The target is the chaperone NapD from Alphaproteobacteria: MLNICGCLVHTMPEMTDSVIAAINEIEGGEVHAQEDGRIVVTVEDTETQRASEQIMDMHQIPGVLTVTLTYHHFEEMGASAPNLDQPTH

The starting binder is a nanobody: QVQLVESGGGMVQPGGSLRLSCAASGFKFSHYSMSWVRRAPGKGPEWVSYISSSGKRTLYADSVKGRFTISRDNAKNTLYLQMNSLKPEDTALYYCAREGILPGSYDYWGQGTQVTVSS

Predicted complex (target, then binder):
Amino acid sequence: MLNICGCLVHTMPEMTDSVIAAINEIEGGEVHAQEDGRIVVTVEDTETQRASEQIMDMHQIPGVLTVTLTYHHFEEMGASAPNLDQPTH
Amino acid sequence: QVQLVESGGGMVQPGGSLRLSCAASGFKFSHYSMSWVRRAPGKGPEWVSYISSSGKRTLYADSVKGRFTISRDNAKNTLYLQMNSLKPEDTALYYCAREGILPGSYDYWGQGTQVTVSS
């Protein structure tokens, strides 16, 4: 069973692209989605770094305001079907 | 304006193959995880497959594992679903869905493409 941690990275909205580029250089990090300076990231252990170490590295990225650990069962995310009645944008 | 347009559906015999495509526009495709979701006649929506924003992480529903392969081409803003060894129970309307910031929520989807598997 893979151990995947979720976290929410808050950044200045104009810094989103550079922060995502930096997150993509973190071996176990993966961007899930982004909105208005909120970047949801999944992080997993690698051979060289635990997820917690990678999350601490995210705090050092220029433009990052906060990093908040969120707990999600990402391996179960597909158990929910979309709500087809939700408003679209 | 976010748009997702599915294509590639059709009628096939059991054991056949189809490749679905989803053309994305109006957003930075490479910043989002994506999913395929299907709705069979008389049933609610069923999640089929997930792919992370870079494509390095994929997940499949047990019912399709080993038969379906999700992929994406971020340079072409396109999501794919290769469906092999199709069964009648795969008959459904297939939707391309963009993952929202709440995992397991979908904030945009297309109108779907119909897949029909019958003799």

The site centers on NapD's strand residues G29 to E35, with V40, T42 and E44 nearby. It extends to helical residues D17 and I20 and to the C-terminal stretch from H72 to H89.

All structures and binding outcomes here are computed predictions, not measurements. Numbering runs sequentially along each chain, without an antibody scheme. Each step mutates the incumbent, the best binder so far, and residues below are the binder's unless marked as the target's.

## Step 1: Y32

Is the predicted effect of Y to L at position 32 on affinity positive, negative, or null?

Negative. In CDR1, Y32 rests against target A33 and Q34 and hydrogen-bonds to the latter's backbone. Leucine cannot make that bond, which may be why the variant has no reliably modeled placement.

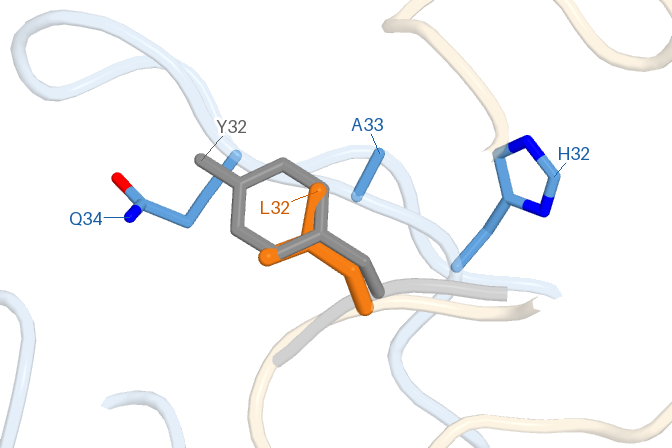
Y to L at position 32, with the old side chain gray, the new one orange, and target H32, A33 and Q34 blue. In every panel, a dashed line is a polar contact in that particular model; only those that persist from model to model count as bonds in the text.

## Step 2: S33

With S to A at position 33, is binding expected to be less or more avid than the incumbent's?

About equally avid, so serine stays. Alanine gives up the hydroxyl's hydrogen bonds to target H32 but keeps the packing and backbone pairing, suggesting that the hydroxyl is dispensable.

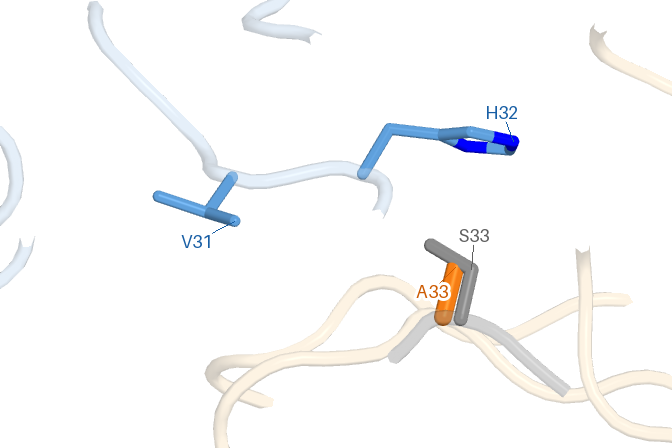
S to A at position 33, beside target V31 and H32.

## Step 3: S33

Does S to R at position 33 improve predicted binding?

No, it makes it far worse, and no convincing complex forms. Arginine probably cannot fit where serine or alanine lets the backbone pair with target H32.

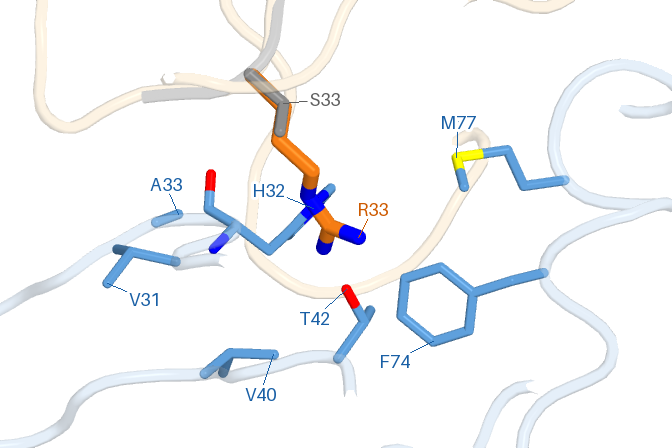
S to R at position 33, overlaid on the earlier pose near target H32, V40 and T42.

## Step 4: Y108

Is the modeled effect of Y to F at position 108 positive, negative, or null?

Essentially null, so tyrosine stays. Either ring at this CDR3 position lies against target H89, and the hydroxyl appears to add little.

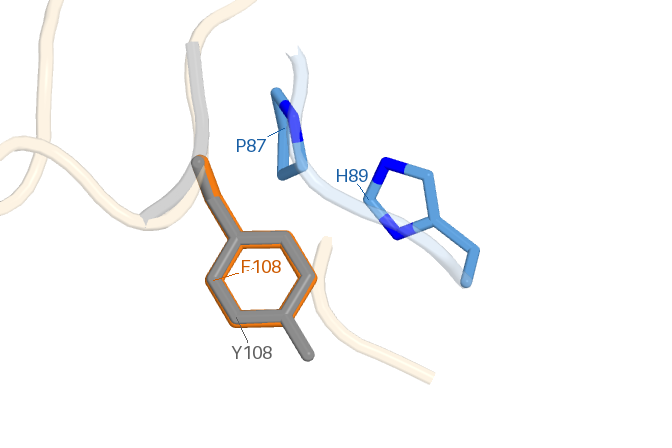
Y to F at position 108, beside target P87 and H89.

## Step 5: G100

Is the variant with G to S at position 100 predicted to bind less or more avidly?

More avidly, and it becomes the incumbent. The backbone hydrogen bond to target H32 persists, and P103 now touches that histidine too. Serine may steady CDR3 by being less flexible than glycine.

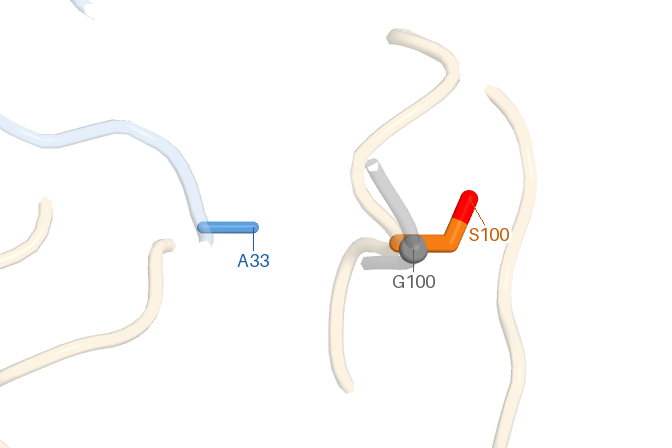
G to S at position 100, beside target A33.

## Step 6: E99

Does E to S at position 99 improve computed binding?

Yes, and the mutation is kept. Both CDR3 side chains contact target H32. Framework W47 gains a hydrogen bond to target G78 and contact with target A79, while S33, Y50 and S100 lose hydrogen bonds to target H32. This mixed exchange does not settle the cause, though removing negative charge near an acidic site may help.

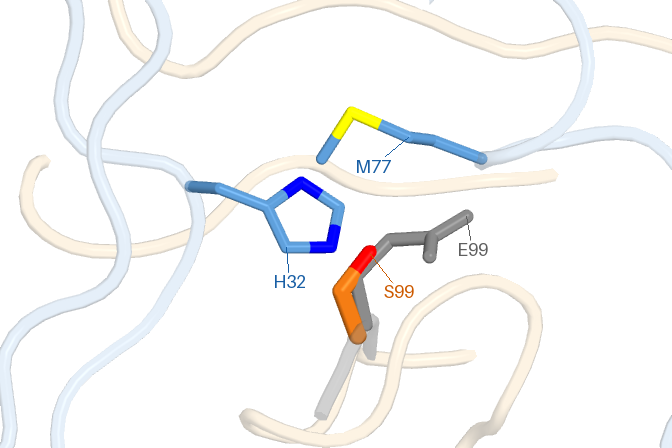
E to S at position 99, beside target H32 and M77.

## Step 7: I101

Is the predicted effect of I to M at position 101 positive, negative, or null?

Strongly negative. Methionine touches the same target residues as this CDR3 isoleucine: A33, Q34, E35, R38 and V40. W47 loses its new contacts, but other bonds appear, so contacts explain the drop poorly. Isoleucine's branched shape may fit better.

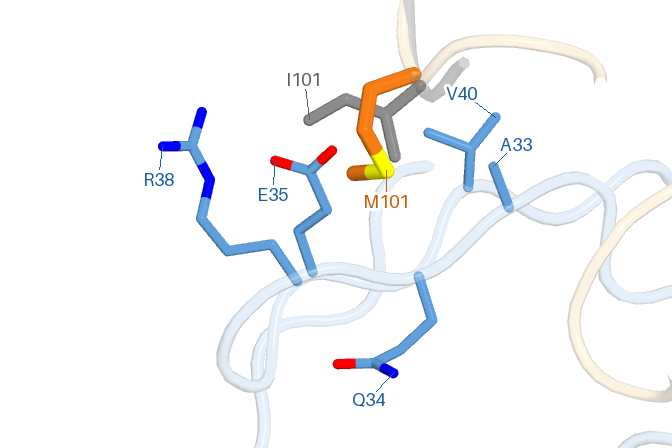
I to M at position 101, among target A33, Q34, E35, R38 and V40.

## Step 8: H31

With H to S at position 31, is modeled binding less or more avid?

Less avid. The CDR1 histidine leans on target I20 and Q34, whereas serine only grazes them and seems too short to fill the space.

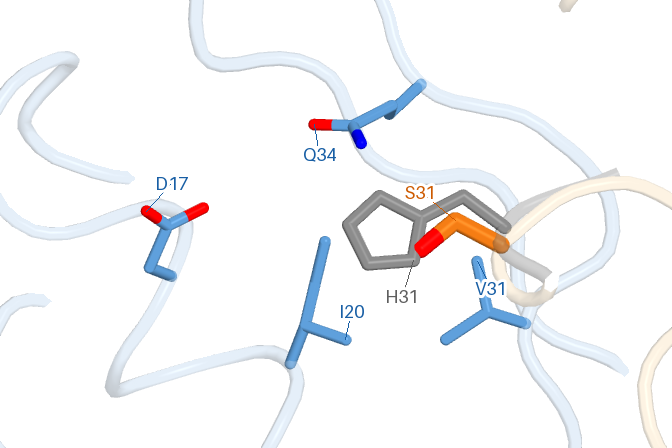
H to S at position 31, near target I20 and Q34.

## Step 9: I101

Does I to F at position 101 improve predicted binding?

No, it makes it much worse, leaving the binder's placement uncertain. A rigid ring is probably too bulky for isoleucine's niche between target A33 and V40.

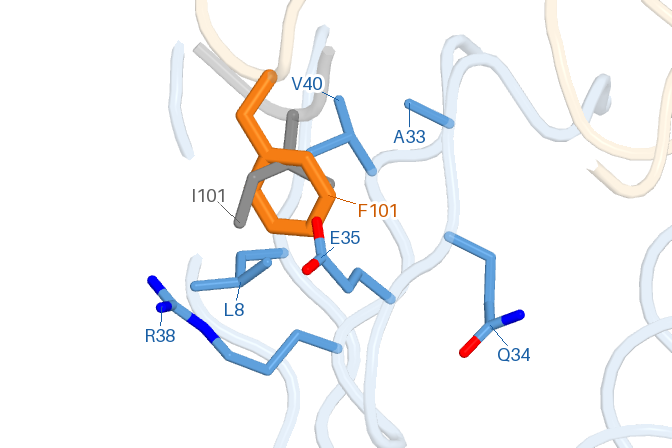
I to F at position 101, near target A33, R38 and V40.

## Step 10: Y32

Is the computed effect of Y to H at position 32 positive, negative, or null?

Negative. Histidine still touches target A33 but loses the packing and hydrogen bond with target Q34, while D107 ends up near the like-charged target E35. Taken with leucine's result, this suggests that tyrosine's reach and hydroxyl matter.

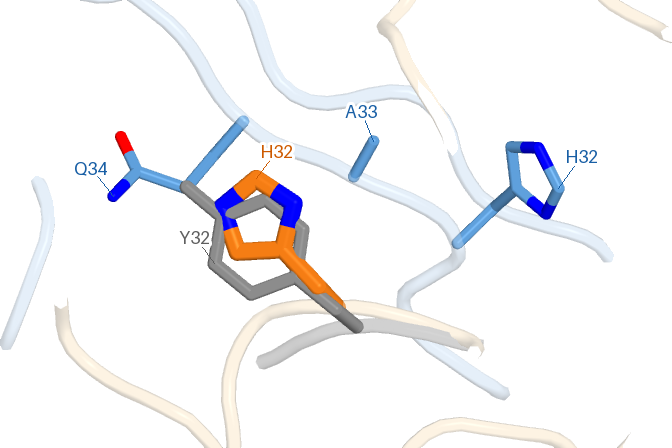
Y to H at position 32, beside target H32, A33 and Q34.

## Step 11: K56

Is K to R at position 56 expected to make binding less or more avid?

Neither, so lysine stays. In CDR2, arginine keeps the hydrogen bond to target E27's backbone, adds one to target G29 and forms a salt bridge with target E30. These additions bring no clear benefit, and either positive side chain seems adequate.

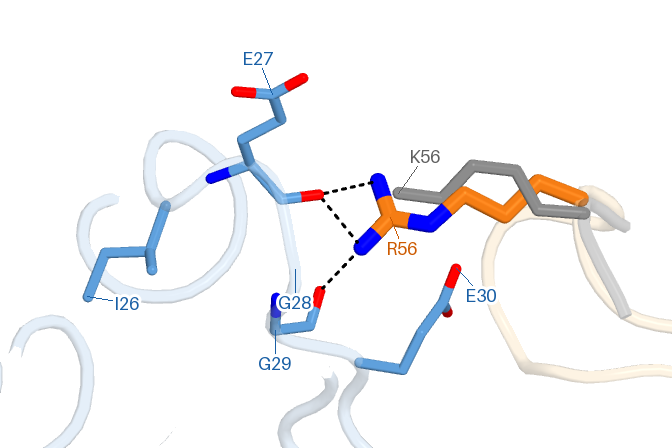
K to R at position 56, along target I26 to E30.

## Step 12: I101

Does I to Y at position 101 improve modeled binding?

No, it makes it far worse. Isoleucine's fit around target A33 and V40 gives way to an uncertain arrangement. As with phenylalanine, aromatic bulk is the likely problem.

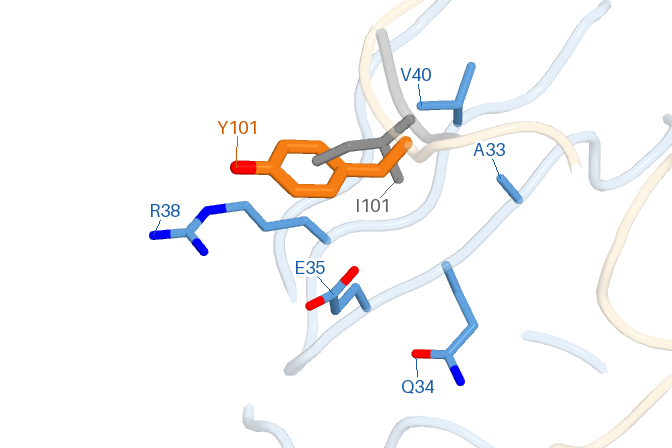
I to Y at position 101, near target A33, E35 and V40.

## Step 13: S52

Is the predicted effect of S to N at position 52 positive, negative, or null?

Strongly negative. This CDR2 serine sits against target E30 and hydrogen-bonds to it. Asparagine yields no dependable complex, perhaps because it crowds the glutamate.

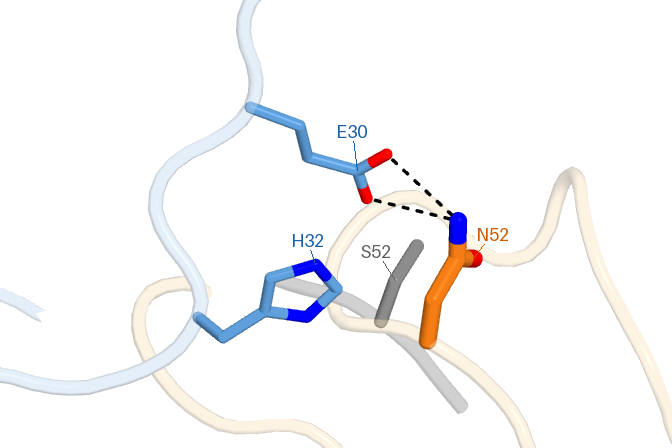
S to N at position 52, beside target E30 and H32.

## Step 14: S54

With S to Y at position 54, is computed binding less or more avid?

About equally avid, so the incumbent stands. Tyrosine trades serine's side-chain bond to target E30 for contact with target N24. The backbone bond to target E30 survives and G55 adds another, which may explain the tolerance.

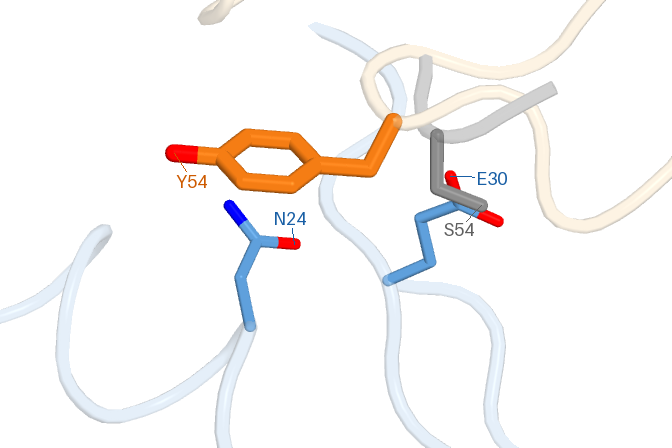
S to Y at position 54, beside target N24 and E30.

## Step 15: R57

Does R to S at position 57 improve predicted binding?

No, it makes it worse. The CDR2 arginine touches target E30, hydrogen-bonds to target T42 and forms a salt bridge with target E44. Serine merely brushes the last of these, apparently lacking the necessary length and charge.

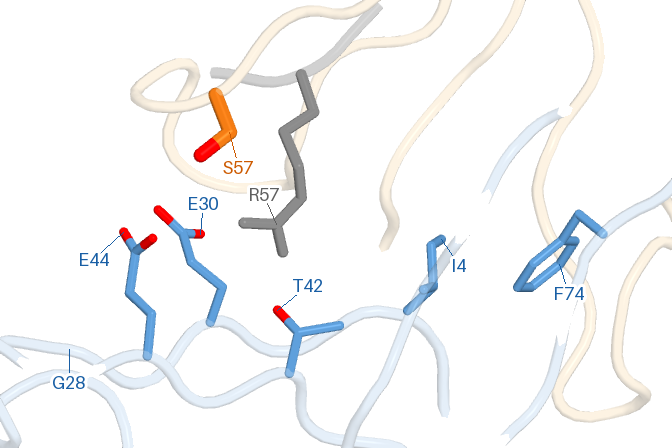
R to S at position 57, near target E30, T42 and E44.

## Step 16: S52

Is the modeled effect of S to G at position 52 positive, negative, or null?

Positive, making this the incumbent. Positions 52 and 53 lose hydrogen bonds to target E30, but Y32 gains one to target Q34, and S33 and Y50 regain theirs to target H32. Given asparagine's result, less bulk here plausibly lets the neighbors settle against the strand.

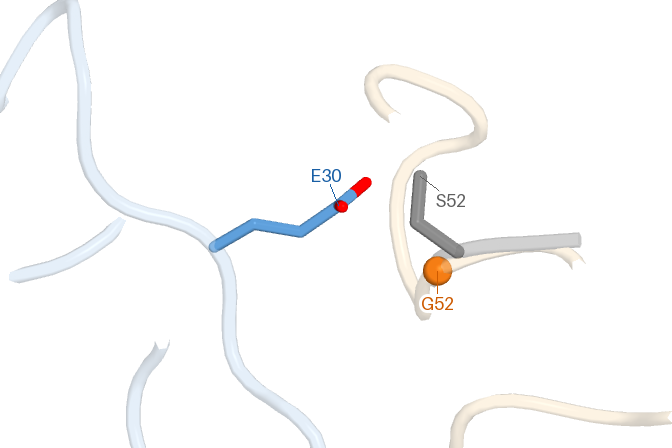
S to G at position 52, beside target E30.

## Step 17: S53

Is the variant with S to E at position 53 predicted to bind less or more avidly?

Less avidly. Glutamate preserves this CDR2 position's bonds to target V31 and adds one to target N24, but sits near target E30. Repulsion probably outweighs the gain, and R57 and L59 also lose contact with target F74.

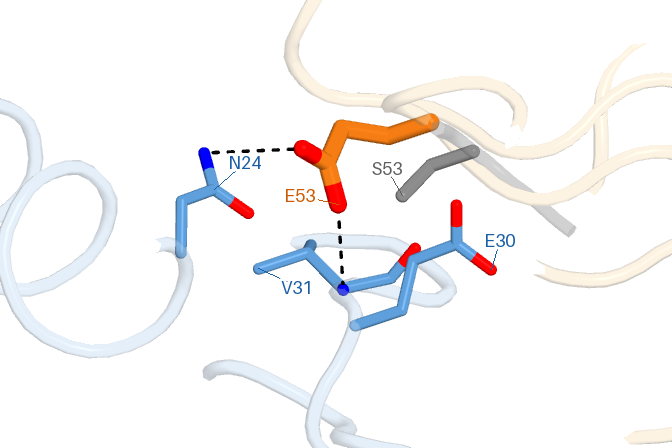
S to E at position 53, beside target N24, E30 and V31.

## Step 18: S53

Does S to M at position 53 improve computed binding?

No, it makes it much worse, with no trustworthy docking arrangement. Serine lies close along target V31's backbone, where a long side chain seems hard to accommodate even without a charge.

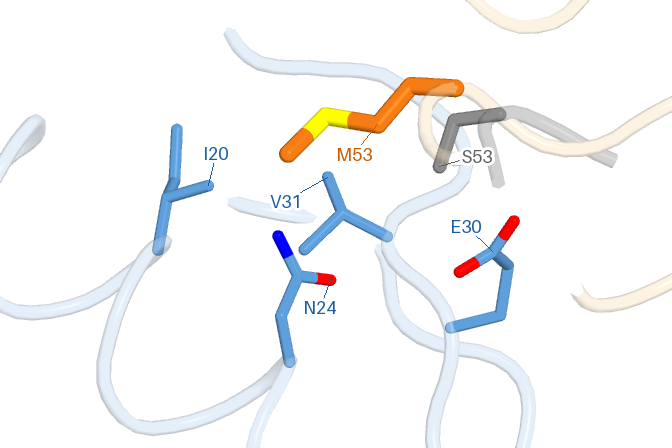
S to M at position 53, near target I20, N24 and V31.

## Step 19: I101

Is the predicted effect of I to T at position 101 positive, negative, or null?

Negative. Threonine retains contact with target A33, Q34 and V40 but no longer reaches target E35 and R38. It is smaller and more polar than isoleucine, though their shared branching may explain why it costs less than the other replacements.

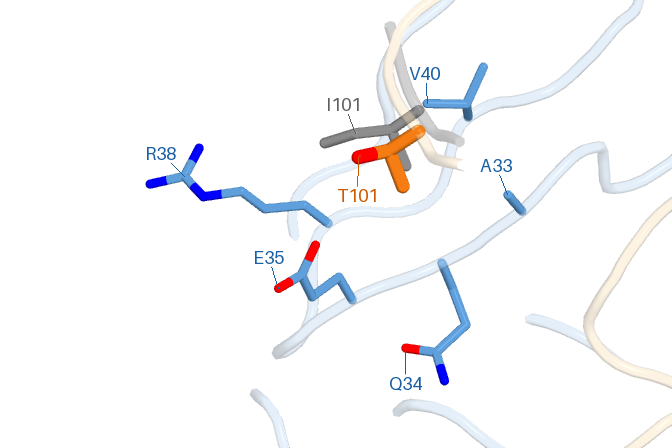
I to T at position 101, among target A33, Q34, E35, R38 and V40.

## The resulting design

The best design combines G to S at position 100, E to S at position 99 and S to G at position 52, and is predicted to bind far better than the start, with a confidently modeled interface.

Its sequence is: QVQLVESGGGMVQPGGSLRLSCAASGFKFSHYSMSWVRRAPGKGPEWVSYIGSSGKRTLYADSVKGRFTISRDNAKNTLYLQMNSLKPEDTALYYCARSSILPGSYDYWGQGTQVTVSS

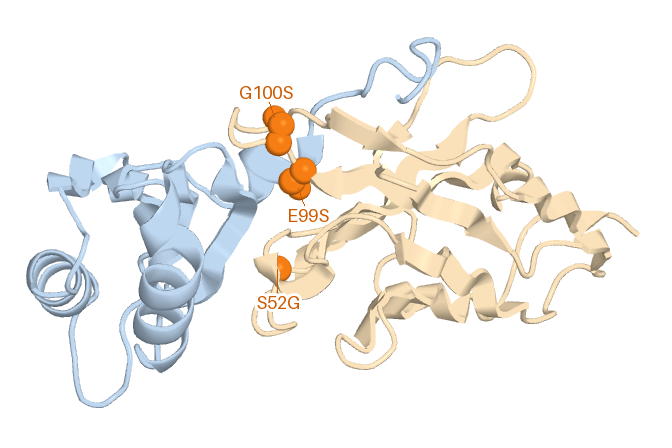
The final complex, with the target pale blue, the binder pale orange and side chains that differ from the start as orange spheres.

## What NapD wants from a binder

The predictions favor a close fit along target E30 to E35. Histidine at 31, tyrosine at 32 and especially the branched, hydrophobic isoleucine at 101 carry the packing, while a long, positive arginine at 57 reaches target T42 and E44. Around them, small residues are favored: serine or alanine at 33, glycine at 52, and serine at 53, 99 and 100. Positions 54, 56 and 108 tolerate the replacements tried. Framework contacts with the target's C-terminal stretch remain untested.

The predictions disfavor bulk at 33, 52 and 53, negative charge beside target E30, shorter side chains at 31, 32 and 57, and aromatic, flexible or polar substitutes for I101.